A glycine near the end of the target chain, set between a proline and an aspartate in a short helical turn, gave this site its character: with no side chain, it left its backbone open to an approaching binder. The target was a membrane lipoprotein lipid attachment site-containing protein from a Leptospiraceae bacterium, possibly just one domain of it, and the binder was a 117-residue nanobody.

Target sequence: MKKILIALVALTLFAACGQSKKVTVVNNSGVDFTAIYASLPTSDEWGTARSGAVANNASEEISLYDFVEGQCSWDIGGETADGNYYSQREVNICEETTVTLVPGDLD

Starting nanobody: EVQLVESGGGLVQTGGSLRLSCTASGSISSFIFIGWYRQVPGTQYELVAGIRRGGNTHYEDSVKGRFTISRDNAKNTLYLQMNSLKPEDTGMYYCAGVLDPSSPSSWGQGTQVTVSS

Predicted structure:
Amino acid sequence: MKKILIALVALTLFAACGQSKKVTVVNNSGVDFTAIYASLPTSDEWGTARSGAVANNASEEISLYDFVEGQCSWDIGGETADGNYYSQREVNICEETTVTLVPGDLD
Amino acid sequence: EVQLVESGGGLVQTGGSLRLSCTASGSISSFIFIGWYRQVPGTQYELVAGIRRGGNTHYEDSVKGRFTISRDNAKNTLYLQMNSLKPEDTGMYYCAGVLDPSSPSSWGQGTQVTVSS
Repeated sequence: MKKILIALVALTLFAACGQSKKVTVVNNSGVDFTAIYASLPTSDEWGTARSGAVANNASEEISLYDFVEGQCSWDIGGETADGNYYSQREVNICEETTVTLVPGDLD
Repeated sequence: EVQLVESGGGLVQTGGSLRLSCTASGSISSFIFIGWYRQVPGTQYELVAGIRRGGNTHYEDSVKGRFTISRDNAKNTLYLQMNSLKPEDTGMYYCAGVLDPSSPSSWGQGTQVTVSS
């Protein structure tokens, strides 16, 4: 059932493209980030960090190894040392390869 | 480099209104984000309100429902309509933004807002 479907789906996805999705996150928030996160909009949790620290006015490329073809809507966030988040919700990462976090993105 | 010049501050009584203007020397539509910041002496700058190029707005919790940010791209001007002013809104107000990734604008001299009780 899931094992059989996973094998067939995995073969199809691998044959179609098989690439992890890369997104460049630019920190123009005005503060340093301790980590970058990315998760599906349906999740209430950020999950594990996708990067280490990203200073203000710096950028980092993250790789979404859990990306599934067709699932283009993602939440992208940067965590500050104070435990705050700067985020953009429902970003179409199939169309946008660069996500810029600005001061107004503070959650 | 785009220069930003603030104006429209003044002295007003509690409950009054002010409209701040920020005129850009170039195209204000070049900013991916532009907003109003305020500083009370001895404190850090706080983002009061901001607007992204796509039109999405952000407001500090203490000003939601009282302040409205807007822009006029034809006049290269950003506005902050400030209603129901409180003494806590007193401060120096600046406009600033991000022109492109990793390229923030300069800060101007600011415009003073003083709200008397």

Numbering runs sequentially along each chain and follows no antibody scheme. All structures were predicted, and every effect described here came from a computed assessment of the interface, with nothing measured.

At the start, the nanobody's F33 lay across target V102, P103 and that glycine, G104, while framework residue L47 met target P103. From CDR2, R52 reached target T100 and D105, and H58 held target G104. From CDR3, V98 and S102 engaged N28 in a target loop.

## Round 1: S102G

In the starting CDR3, S102 hydrogen-bonded through its backbone to target N28. The replacement S102G outperformed the start in silico by a wide margin and became the working design. Glycine kept the bond, and neighbouring S103 gained its own backbone bond to target N28. Removing the side chain probably let the loop bend or settle closer to the asparagine.

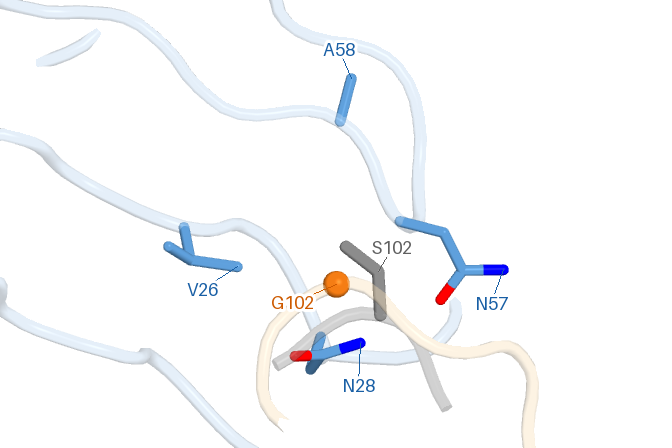
S102G near target V26, N28, N57 and A58, with the old side chain gray, the new one orange and target residues blue. Here and below, any dashes link polar atoms that lie close in one sampled model; a bond that most other predictions lack is treated as absent in the text.

## Round 2: P104L

P104L changed a CDR3 proline that only grazed target N57. In silico, the variant underperformed the working design badly and was dropped. Leucine made the same faint contact, but the bond from binder S103 to target N28 vanished. Proline's ring restricts the backbone, so it may have been shaping the loop.

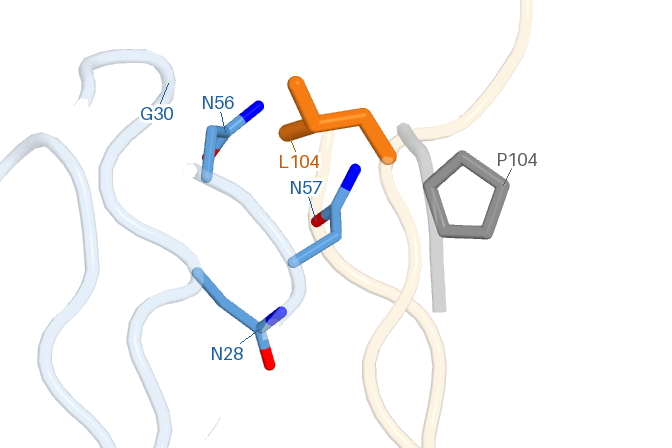
P104L beside target N28, G30, N56 and N57.

## Round 3: G102D

The nanobody's G102, bonded through its backbone to target N28, was replaced with aspartate. This variant greatly underperformed in silico, and glycine stayed. No reliable binding arrangement was predicted. A charged side chain may have been hard to accommodate where the backbone approached the target so closely.

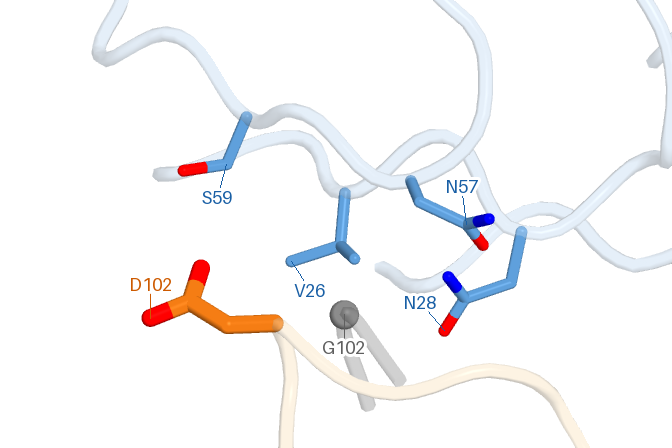
G102D with target V26, N28, N57 and S59.

## Round 4: R52N, P101D and P104V

Binder R52 bonded to the backbone of target T100, leaned on V102 and formed a salt bridge with D105. Binder P101 brushed target V26, N28 and T100, and binder P104 brushed target N57. Together, R52N, P101D and P104V underperformed heavily in silico and were discarded. The complex could not be modelled with confidence. Lost reach at 52 or the removal of the prolines could have been responsible.

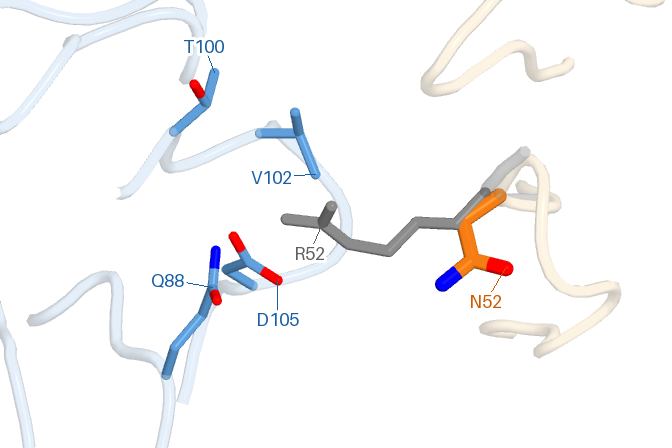
R52N, overlaid on the earlier pose, with target Q88, T100, V102 and D105.

## Round 5: V98S

V98S put a small polar residue in place of the CDR3 valine that rested against target N28. It fell far short, underperforming the working design in silico, and was not kept. The nanobody's placement became uncertain. Serine probably lacked the nonpolar bulk to support this part of the interface.

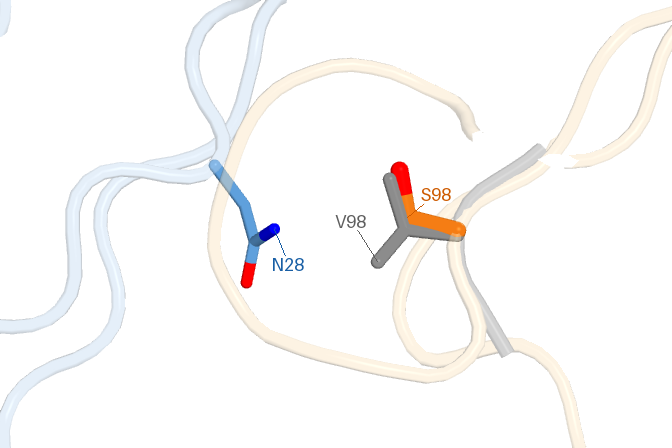
V98S, overlaid on the earlier pose, beside target N28.

## Round 6: G102A

G102A added a single methyl group to the CDR3 residue whose backbone bonded to target N28. The result underperformed sharply in silico and was set aside. Alanine only skimmed target V26, N28 and T100, and neither it nor binder S103 bonded to N28. Binder V98 gained contact with target V102 while R52 lost it. With serine and aspartate also inferior, the position seemed to need glycine's small size or backbone freedom.

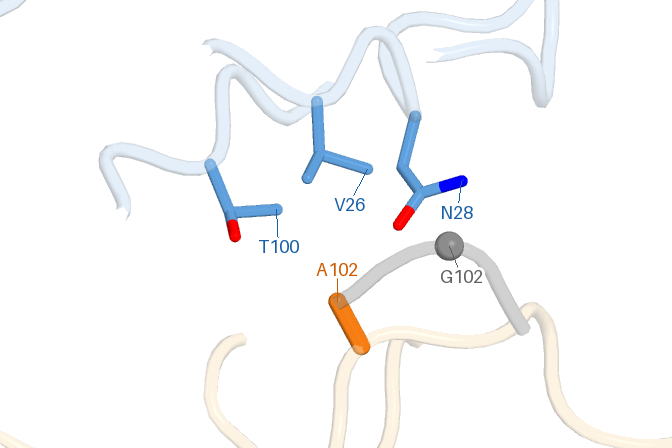
G102A with target V26, N28 and T100, the old binder overlaid on the new pose.

## Round 7: R52I

Isoleucine replaced the CDR2 arginine that spanned target T100, V102 and D105. In silico, R52I underperformed by a large margin, so arginine remained. No trustworthy pose emerged. Isoleucine is shorter and its side chain cannot hydrogen-bond, which probably left it unable to serve the polar groups in this patch.

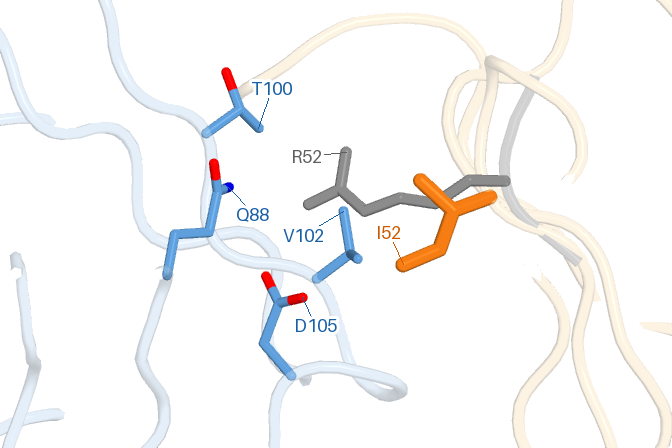
R52I, overlaid on the earlier pose, with target Q88, T100, V102 and D105.

## Round 8: I32L, P101G and S103F

In CDR1, I32 lightly touched target N28, T100 and V102. In CDR3, P101 lay just against target V26, N28 and T100, and S103 made its backbone bond to N28. The combination of I32L, P101G and S103F underperformed severely in silico and went no further. Its docking was unresolved. Shape, flexibility and bulk had all changed around target N28, so no single replacement could be blamed.

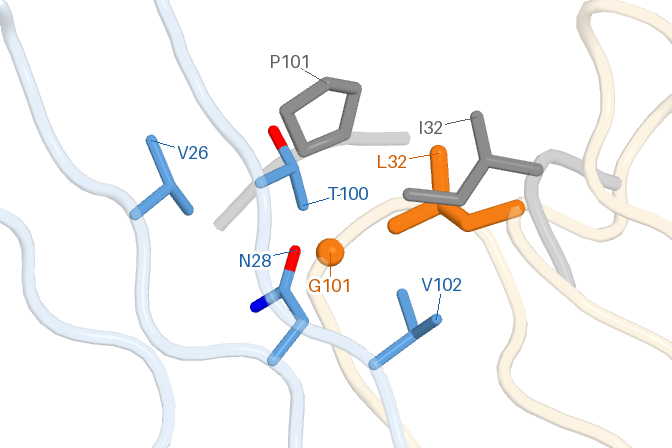
I32L and P101G with target V26, N28, T100 and V102.

## Round 9: V98P, P101I and G102F

V98P, P101I and G102F altered CDR3 residues that respectively pressed against, grazed and hydrogen-bonded to target N28. The working design stood, as the variant greatly underperformed it in silico. No dependable complex was predicted. Phenylalanine at 102 was a plausible cause, given the earlier results there, although relocating a proline could also have distorted the loop.

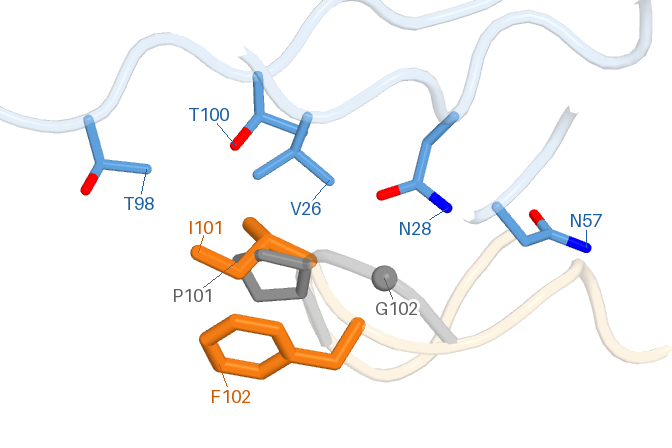
P101I and G102F, overlaid on the earlier pose, with target V26, N28, N57, T98 and T100.

## Round 10: V98Q

The nanobody's V98, in contact with target N28, became the longer, polar glutamine. V98Q markedly underperformed in silico and was rejected. The nanobody adopted a different pose, with Q98 touching and hydrogen-bonding to target D66. As with serine, a polar side chain seemed a poor substitute for valine in the original arrangement.

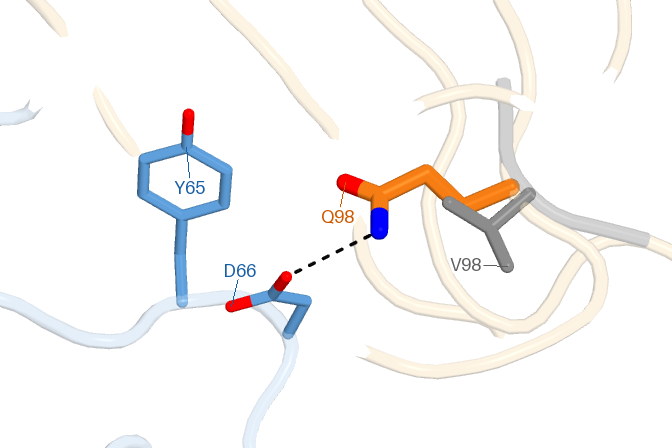
V98Q with target Y65 and D66, the old binder overlaid on the new pose.

## Round 11: P101T, S103Y and P104T

P101T and P104T removed the CDR3 prolines that brushed the target around T100 and N57, while S103Y enlarged a residue bonded to target N28. In silico, the set underperformed by a long way and was abandoned. Neither threonine held a steady contact. Y103 lay against target G30 and P103 and made a backbone bond to N57, and binder V98 reached target P103, but binder G102 lost its bond to N28. The new contacts apparently did not compensate for releasing that asparagine.

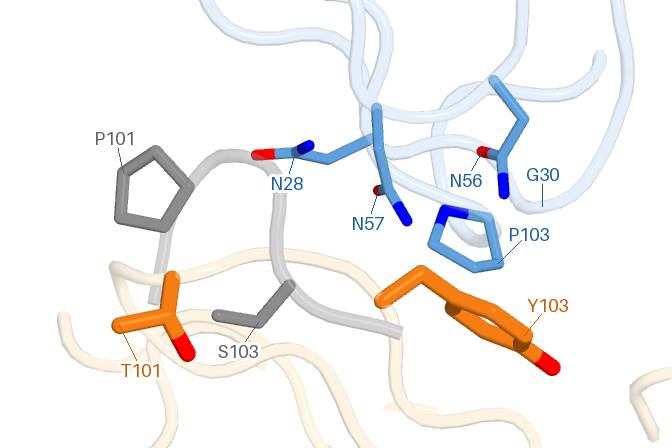
S103Y and P101T with target N28, G30, N56, N57 and P103, the old binder overlaid on the new pose.

## Round 12: F33V

F33V shrank the CDR1 residue that covered target V102, P103 and G104. This replacement strongly underperformed in silico, and phenylalanine was retained. The nanobody could not be placed reliably. Valine is also nonpolar, so the missing property was probably the ring's broad, flat surface.

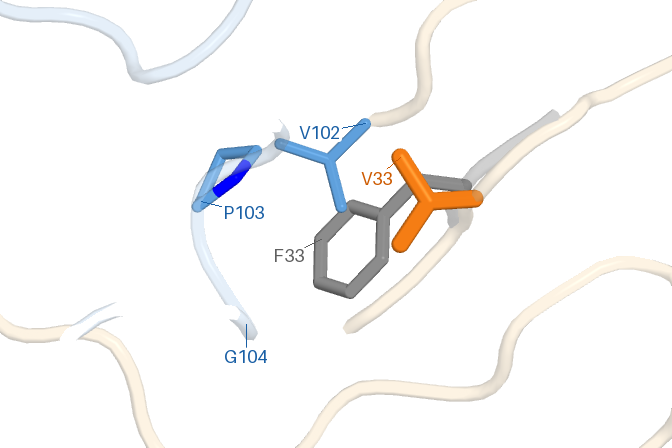
F33V, overlaid on the earlier pose, with target V102, P103 and G104.

## Round 13: I32V

I32V trimmed one methyl group from a CDR1 residue in slight contact with target N28, T100 and V102. The variant underperformed steeply in silico and was not carried forward. Its predicted pose was unreliable. Such light contacts did not explain so large an effect, though isoleucine may have helped support the neighbouring loops.

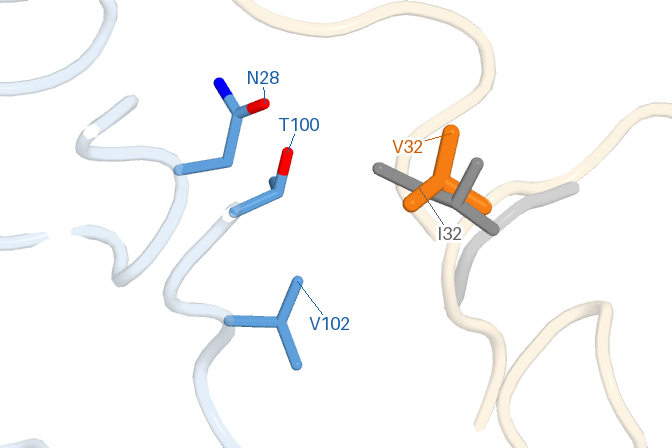
I32V with target N28, T100 and V102.

## Round 14: R52Y, V98I and S103D

R52Y replaced the arginine that engaged target T100, V102 and D105. V98I and S103D changed the CDR3 residues that met target N28 through packing and a backbone bond, respectively. Together they clearly outperformed the working design in silico and took its place.

Y52 lay against target V102 and G104, hydrogen-bonded to the backbone of G104 and D105, and also bonded to the D105 side chain. I98 touched target V102 as well as N28, D103 preserved the backbone bond, and binder P101 settled against target T100. Tyrosine's ring and hydroxyl plausibly suited the exposed helical turn, making the salt bridge dispensable, while isoleucine added nonpolar reach. The gain could be credited only to the set.

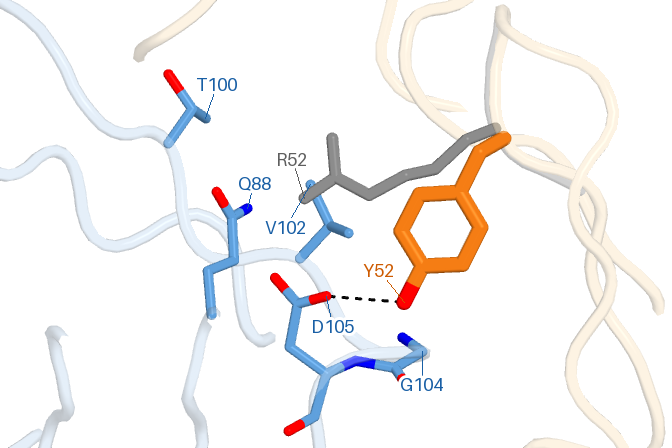
R52Y with target Q88, T100, V102, G104 and D105.

## Round 15: F33T

Binder F33, spread over target V102, P103 and G104, was exchanged for threonine. F33T underperformed the new working design drastically in silico and was discarded. No convincing arrangement was found. Like valine, threonine is short and branched, and it probably could not cover the turn.

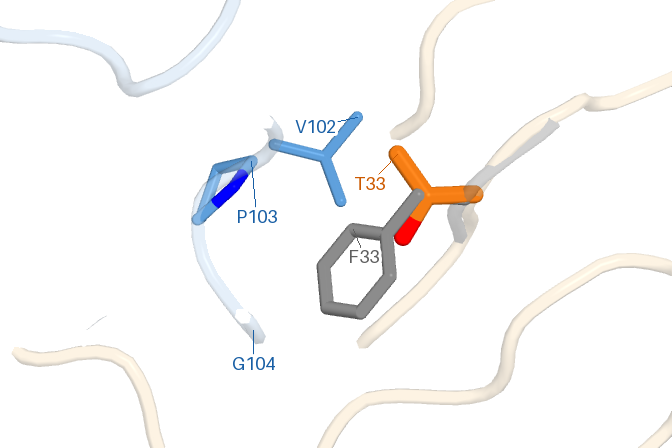
F33T, overlaid on the earlier pose, with target V102, P103 and G104.

## Round 16: Y52G

Y52G removed the CDR2 side chain that contacted target V102 and bonded to G104 and D105. Tyrosine stayed, because the variant greatly underperformed in silico. Glycine made no lasting contact, and binder I98 lost touch with target V102. This suggested that tyrosine both gripped the turn and helped seat CDR3.

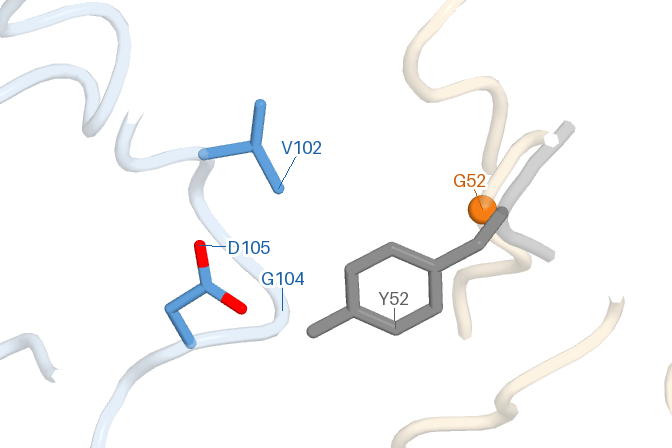
Y52G with target V102, G104 and D105.

## Round 17: H58Y

In CDR2, H58 rested on target G104 and hydrogen-bonded to its backbone. H58Y roughly matched the working design in silico, and histidine was kept. Tyrosine preserved the packing without the bond, while binder I98 gained contact with target P103. Either a ring against the glycine mattered more than the bond, or the new contact offset its loss.

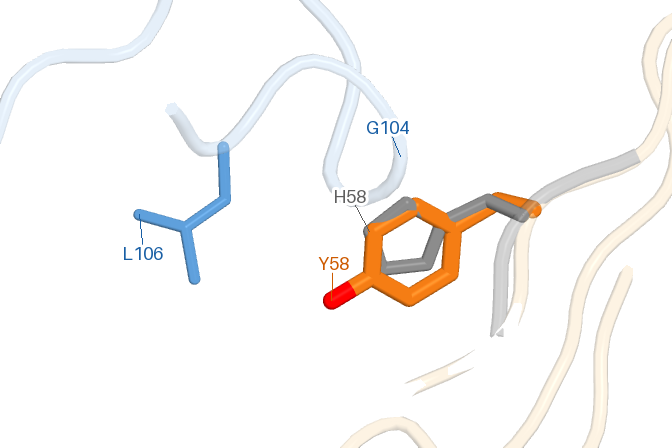
H58Y with target G104 and L106.

## Round 18: H58S, I98N and P101W

Binder H58 held target G104, I98 met target N28 and V102, and P101 lay against target V26 and T100. With H58S, I98N and P101W combined, the nanobody underperformed heavily in silico, and none was adopted. The pose changed: S58 grazed target D66 and V68, N98 met target Y65, and W101 lay along target R50, S51 and G52. Altering several supports at once probably destabilized the original fit.

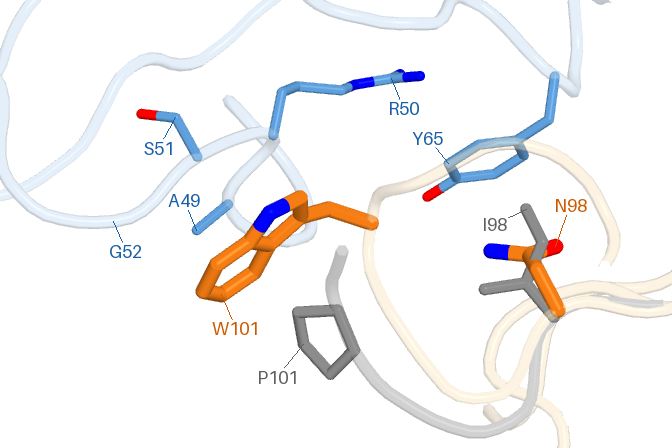
P101W and I98N with target A49, R50, S51, G52 and Y65, the old binder overlaid on the new pose.

## Round 19: P104L

P104L was tried again, now in the updated CDR3, where proline still only skimmed target N57. Once more it underperformed by a wide margin in silico and was dropped. Leucine now made fuller contact with N57, so the contacts did not explain the decline. Proline's value may again have lain in restraining the loop.

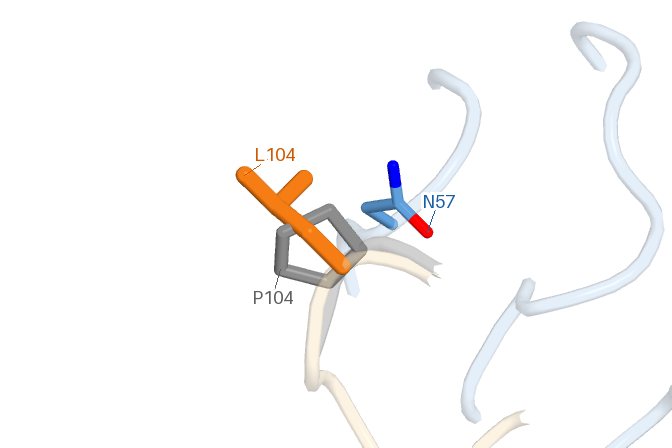
P104L beside target N57.

## What the predictions favored

The best design was that of round 14, carrying R52Y, V98I, S102G and S103D. It far outperformed the start in silico, and its interface was predicted with confidence.

Final nanobody: EVQLVESGGGLVQTGGSLRLSCTASGSISSFIFIGWYRQVPGTQYELVAGIYRGGNTHYEDSVKGRFTISRDNAKNTLYLQMNSLKPEDTGMYYCAGILDPGDPSSWGQGTQVTVSS

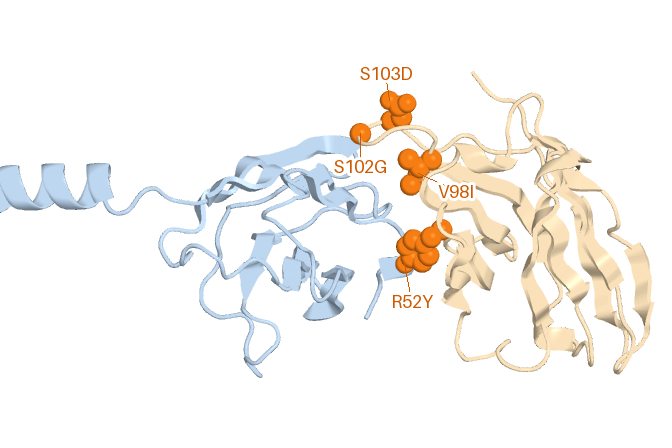
The final complex, with the target pale blue, the nanobody pale orange and side chains that differ from the start as orange spheres.

Over the target's V102–D105 stretch, the predictions favored aromatic side chains: phenylalanine at binder position 33, tyrosine at 52 with its hydroxyl available for hydrogen bonds, and histidine or tyrosine at 58. Framework residues Y37 and L47 also met target P103, although neither was varied.

Around target N28, they favored backbone hydrogen bonds from binder positions 102 and 103, with glycine at 102 and serine or aspartate at 103. Between the two patches they preferred branched nonpolar residues, isoleucine at 32 and isoleucine or valine at 98. Proline was preferred at binder 104 and also appeared useful at 101, though that position was never changed alone.

The changes to avoid, by these predictions, were adding a side chain at binder 102, shrinking 32 or 33, putting glycine or isoleucine at 52, making 98 polar, and giving up the CDR3 prolines.